Biochemist: The target is immunity protein 53 of a polymorphic toxin system from Comamonadaceae.

Target sequence: MALDYLEFDYSEDEEGTGTWDAMACVKAERVPALAAEIEAVLRWASQKFSGRQGAVEDGFDWDYDLQAQDDDGEPLAARFDKAEGKLTLQASATGRTSVNLSLSGSAHFGDALREKFDIED

Starting minibinder: SKAMTAKELANFLEAKYRLVARKGGKRERERFREFSEIVVRKARRWVGPEEVAAVKALAERLRRLLQ

Predicted complex (target, then binder):
Amino acid sequence: MALDYLEFDYSEDEEGTGTWDAMACVKAERVPALAAEIEAVLRWASQKFSGRQGAVEDGFDWDYDLQAQDDDGEPLAARFDKAEGKLTLQASATGRTSVNLSLSGSAHFGDALREKFDIED
Amino acid sequence: SKAMTAKELANFLEAKYRLVARKGGKRERERFREFSEIVVRKARRWVGPEEVAAVKALAERLRRLLQ
């Protein structure tokens, strides 16, 4: 599945835990499409790795952090409801909406992520 | 994807810094280091050399404050 907005960059710590960070900034008209893409990623991860969300240091396979900001760096609401598989993403009222989706995970998570979304490290 | 400006990248660096500074754990500081290196790589793709230097200097300053 190709991604239109999220471009992940990879980093790995000395213990082999991977981090994939995507950032995007869009005008209000594109916020629904960006939200749908983030939702697709988080739905996939939650379903593929059901019961495995948590710190890799604690023996889990993946976790995430999602942040959104307006042009001044003020936080916008960005929340994924795991039970319903739905993302809420507040659009900036006056400017662009910026997001950062950070994924952390095991090598097994990383292999699955790259395969699903055609990501190159 | 839509490229970000140096200001937008700096805003995310500062936001992540604030979260880590409040919590203070060793693991959170290492994650900030990793995140900051990724932000500099993104800056090299999206902004000019003077702006890359500014983002890198901010990342280095915030890392020092967490030590």

Structural biologist: All structures and binding outcomes here are computed, with none measured experimentally.

Biochemist: What does N11H/R31H do to the starting binder?

Structural biologist: Predicted affinity falls. In helix 1, H11 keeps the asparagine's contact with target G73 and adds a hydrogen bond to the D72 backbone. In helix 2, however, H31 loses the arginine's salt bridge to target E57, which may outweigh that gain. The starting design remains the current lead.

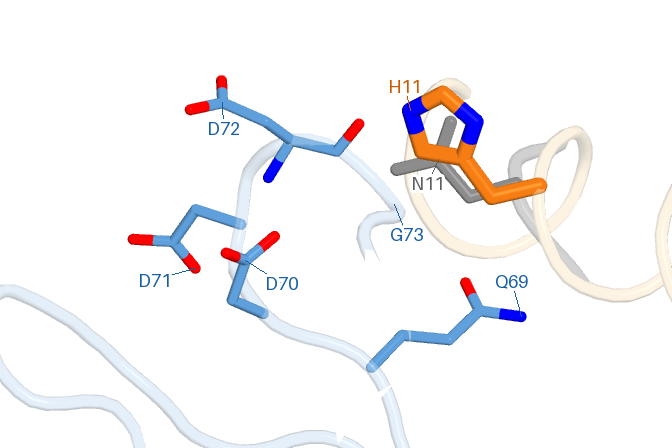
N11H near target D72 and G73, with the old side chain gray, the new one orange and target residues blue. These views use one predicted model apiece and draw its polar contacts as dashes; the text goes by what most predictions agree on, which may be fewer bonds.

Biochemist: How about M4L/R27T?

Structural biologist: The modelled interaction gets much weaker, and the binder has no reliable placement. Its loop residue M4 lay against target M23 and A24, while R27 in helix 2 paired with target D13 and E57. Short, neutral threonine cannot replace those salt bridges, though either edit could be responsible.

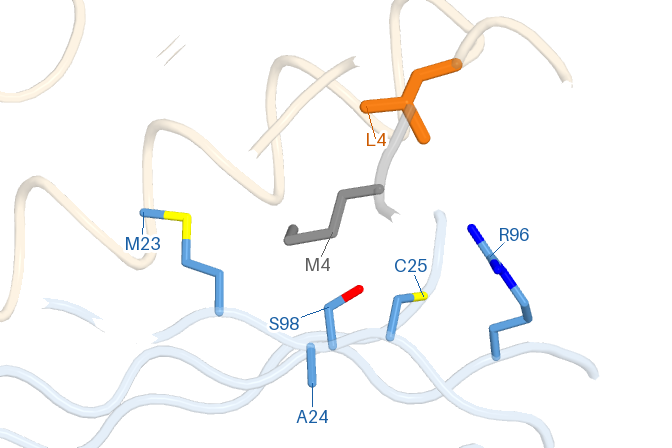
M4L overlaid on the earlier pose, near target M23 and A24.

Biochemist: And F35R/K42L, both in helix 2?

Structural biologist: Predicted affinity falls sharply, leaving the pose uncertain. F35 rested on target D21, M23 and N100. K42 formed a salt bridge with target D9 and hydrogen bonds to the E7 and D21 backbones. Putting charge at a packing site while removing it from a polar one plausibly suits neither.

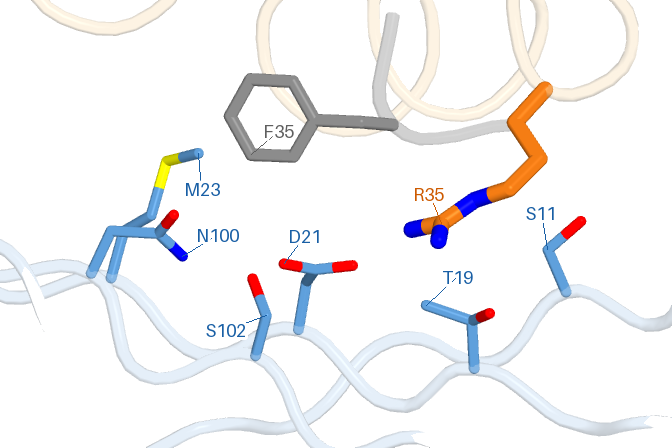
F35R superimposed on the earlier pose, beside target D21, M23 and N100.

Biochemist: What happens with F12W/K16E in helix 1?

Structural biologist: A far weaker modelled interaction results, with no dependable pose. F12 fitted against target Q67, Q69 and S98 through N100, where tryptophan may be too bulky. K16 paired with target D65, which glutamate would probably repel.

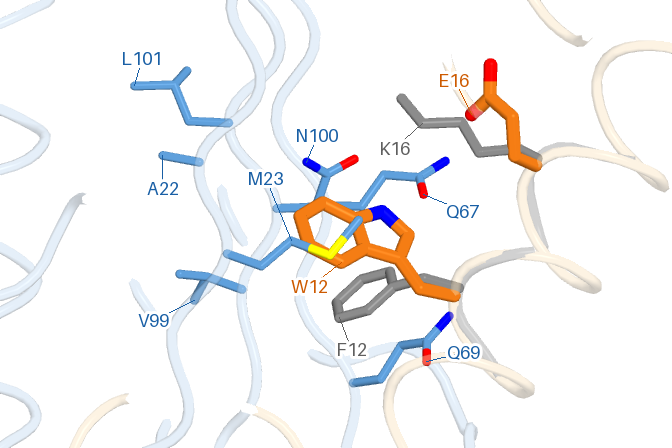
F12W/K16E placed on the earlier pose, with target Q67, Q69 and N100.

Biochemist: Where does E8K/F35L leave things?

Structural biologist: Predicted affinity falls steeply, and the new contacts are unresolved. E8 in helix 1 formed a salt bridge with target R96, so lysine would face another positive charge, despite acidic D71 nearby. Leucine may also fill the space of binder F35 poorly.

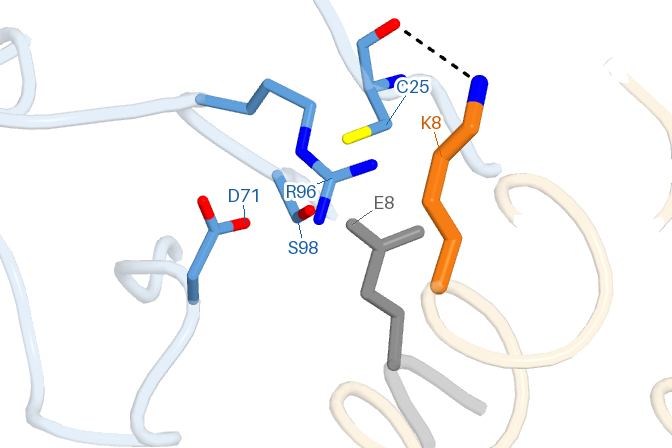
E8K with target C25, D71 and R96.

Biochemist: What about E8W/R18S?

Structural biologist: The modelled interaction gets weaker. W8 lies against target M23, C25 and S98 but gives up the R96 salt bridge, and binder M4 leaves target M23 and A24. Binder position 18 has no stable contact either way. The new packing apparently cannot cover the losses.

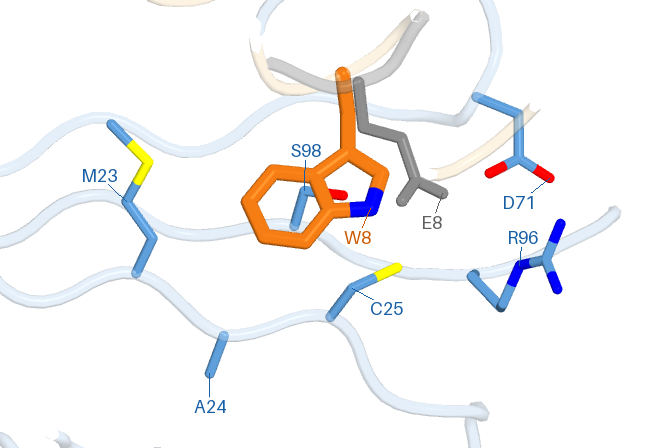
E8W among target M23, C25, R96 and S98.

Biochemist: How does the K42Y/R45D trial go?

Structural biologist: There is a large fall in predicted affinity, without a trustworthy pose. Both original helix 2 residues formed salt bridges with target D9. The edits remove two positive charges and add a negative one, a likely mismatch for this acidic patch.

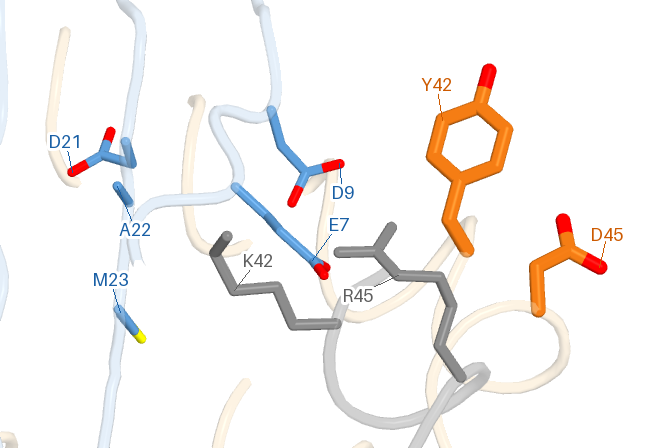
K42Y/R45D overlaid on the earlier pose, near target E7, D9 and D21.

Biochemist: And F35R/I38K?

Structural biologist: The modelled interaction becomes much weaker, and the binder cannot be placed confidently. I38 covered target D9, S11 and D21, next to the binder's F35 ring. Although that strand surface is acidic, it seems to prefer nonpolar packing here over flexible, charged side chains.

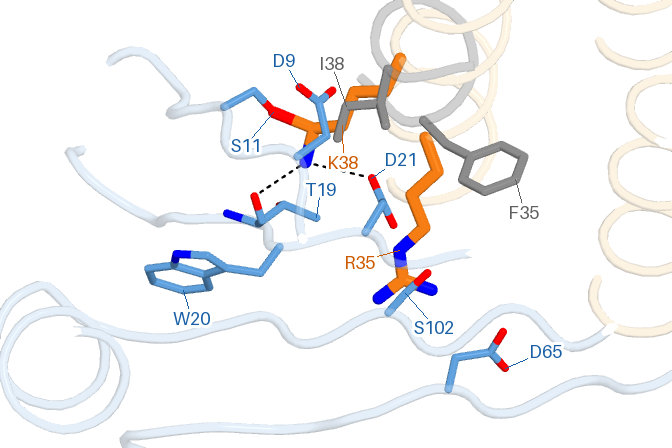
F35R/I38K beside target D9, S11 and D21.

Biochemist: What comes of E37N/K42G?

Structural biologist: Predicted affinity falls a long way, with no settled pose. Binder E37 only grazed target S11, so I suspect K42G more. Glycine removes the side chain that reached target D9 and M23, and it can destabilize a helix.

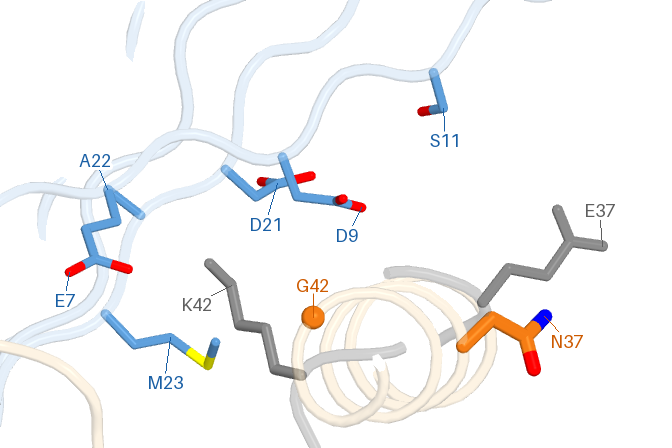
E37N/K42G with target D9, S11 and M23.

Biochemist: How does R27K/K42N compare with the current lead?

Structural biologist: Its modelled interaction is far weaker. K27 keeps the salt bridge to target E57 but loses D13. N42 hydrogen-bonds to target D9, yet lacks lysine's charge and its bonds to the target backbone. Shorter reach at both sites may contribute.

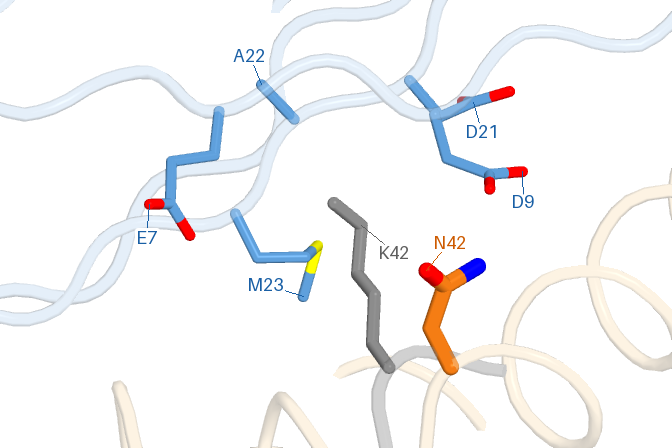
K42N near target E7, D9 and D21.

Biochemist: What does R18E/S36T do?

Structural biologist: Predicted affinity falls heavily, and the pose becomes unreliable. Neither R18 in helix 1 nor S36 in helix 2 touched the target consistently, so the contacts do not explain this.

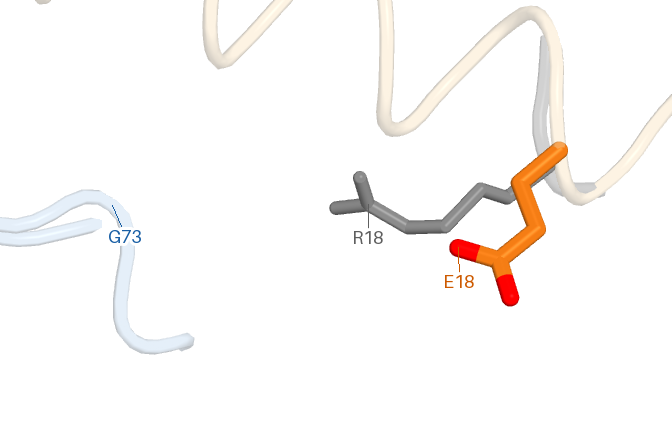
R18E with target G73.

Biochemist: And A15S/R31K?

Structural biologist: Predicted affinity is essentially unchanged. In helix 1, A15 only brushed target Q67 and Q69, whereas serine hydrogen-bonds to both. K31 loses the arginine's salt bridge to target E57, so gain and loss may cancel. The starting design is still the current lead.

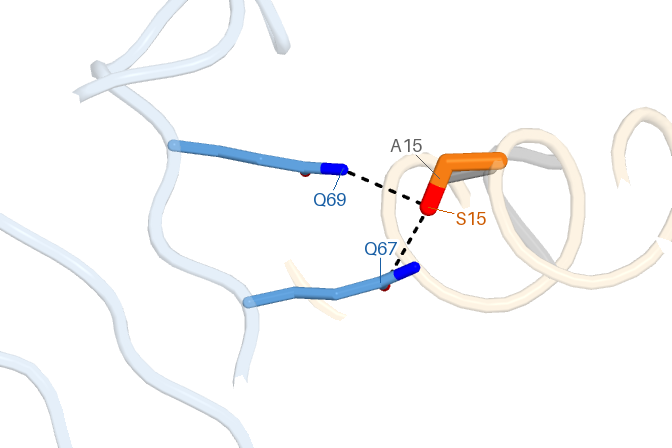
A15S beside target Q67 and Q69.

Biochemist: What happens with M4Q/K16R?

Structural biologist: The modelled interaction gets much stronger, and this becomes the current lead. Q4 gives up methionine's packing against target M23 and A24. R16 keeps lysine's links to target D65 and N100 but loses S102. The binder also shifts: its F12 leaves target Q67 and gains M23 and C25, and its N11 hydrogen-bonds to the target D71 backbone. That repositioning may explain the gain, but neither edit can be credited alone.

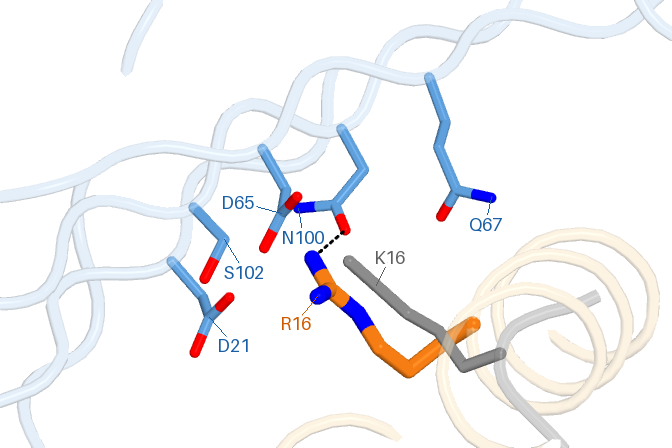
K16R among target D65, N100 and S102.

Biochemist: From that design, what does R16Q/R27K give?

Structural biologist: A steep fall in predicted affinity. Q16 hydrogen-bonds to target Q67 in place of D65 and N100. K27 keeps salt bridges to target D13 and E15 but loses E57. Together with the K16E trial, this suggests that binder position 16 needs a positive charge, though neither trial isolates it.

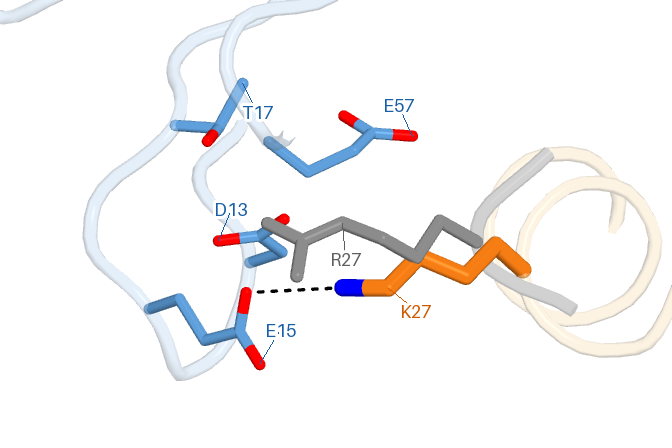
R27K near target D13, E15 and E57.

Biochemist: How about E30H/F35S in helix 2?

Structural biologist: The modelled interaction gets far weaker, with no convincing placement. Replacing E30 could ease repulsion from target E14, but small, polar serine cannot reproduce the packing of binder F35. Every trial replacing that ring fares badly, which suggests it matters, although each includes another edit.

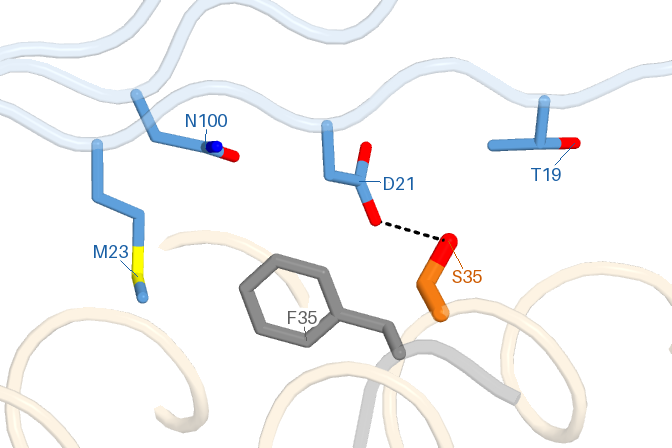
F35S with target D21, M23 and N100.

Biochemist: And G48S/R63Y?

Structural biologist: Predicted affinity rises, and both edits join the current lead. Binder position 48 is in a loop and 63 is in helix 3, with no stable target contact before or after. Elsewhere, binder A3 and Q4 gain hydrogen bonds to target R96 and the M23 backbone respectively, while binder R16 loses its salt bridge to target D65. The effect is presumably indirect, and the contacts do not reveal its cause.

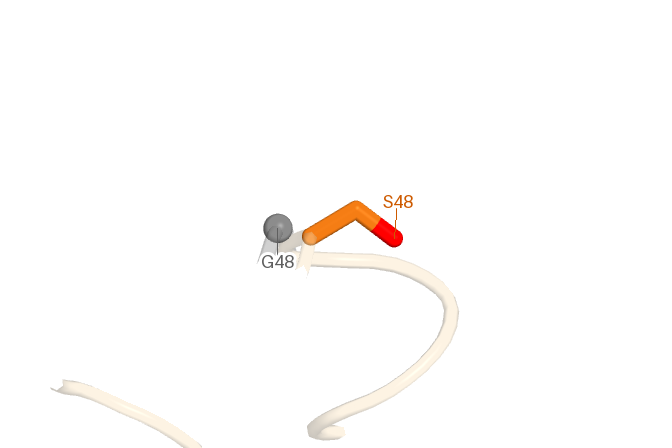
G48S, with no target residue close enough to be drawn.

Biochemist: Which design is best overall?

Structural biologist: The one carrying M4Q/K16R/G48S/R63Y, whose modelled interaction is much stronger than the starting binder's.

Final sequence: SKAQTAKELANFLEARYRLVARKGGKRERERFREFSEIVVRKARRWVSPEEVAAVKALAERLYRLLQ

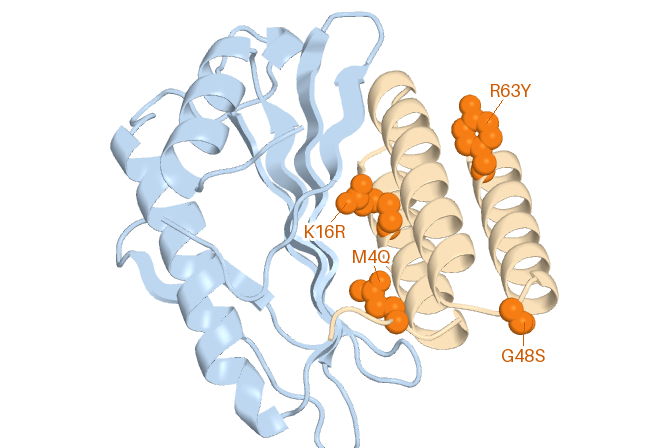
The final complex, with the target pale blue, the binder pale orange and side chains that differ from the start as orange spheres.

Biochemist: So what does this target want from a binder?

Structural biologist: The predictions favor a nonpolar center against the target's strands, surrounded mostly by positive charge. Binder F12, F35, I38 and V39 all gather around target M23, and both phenylalanines also reach target N100.

Around them, long basic side chains meet the target's acids. In the final model, binder R16 pairs with target D21, binder R27 with target E15 and E57, and binder R41 and K42 with target D9. Binder E8 supplies the opposite charge for target R96, while binder Q4 and N11 offer polar groups to the target backbone.

The predictions disfavor replacing the binder's F35 ring, removing positive charge at 16 or 42, shortening R27 even to lysine, or giving up the acid at 8. R31 looks more negotiable, at least alongside A15S. Because the edits come in pairs, each of these preferences remains an inference.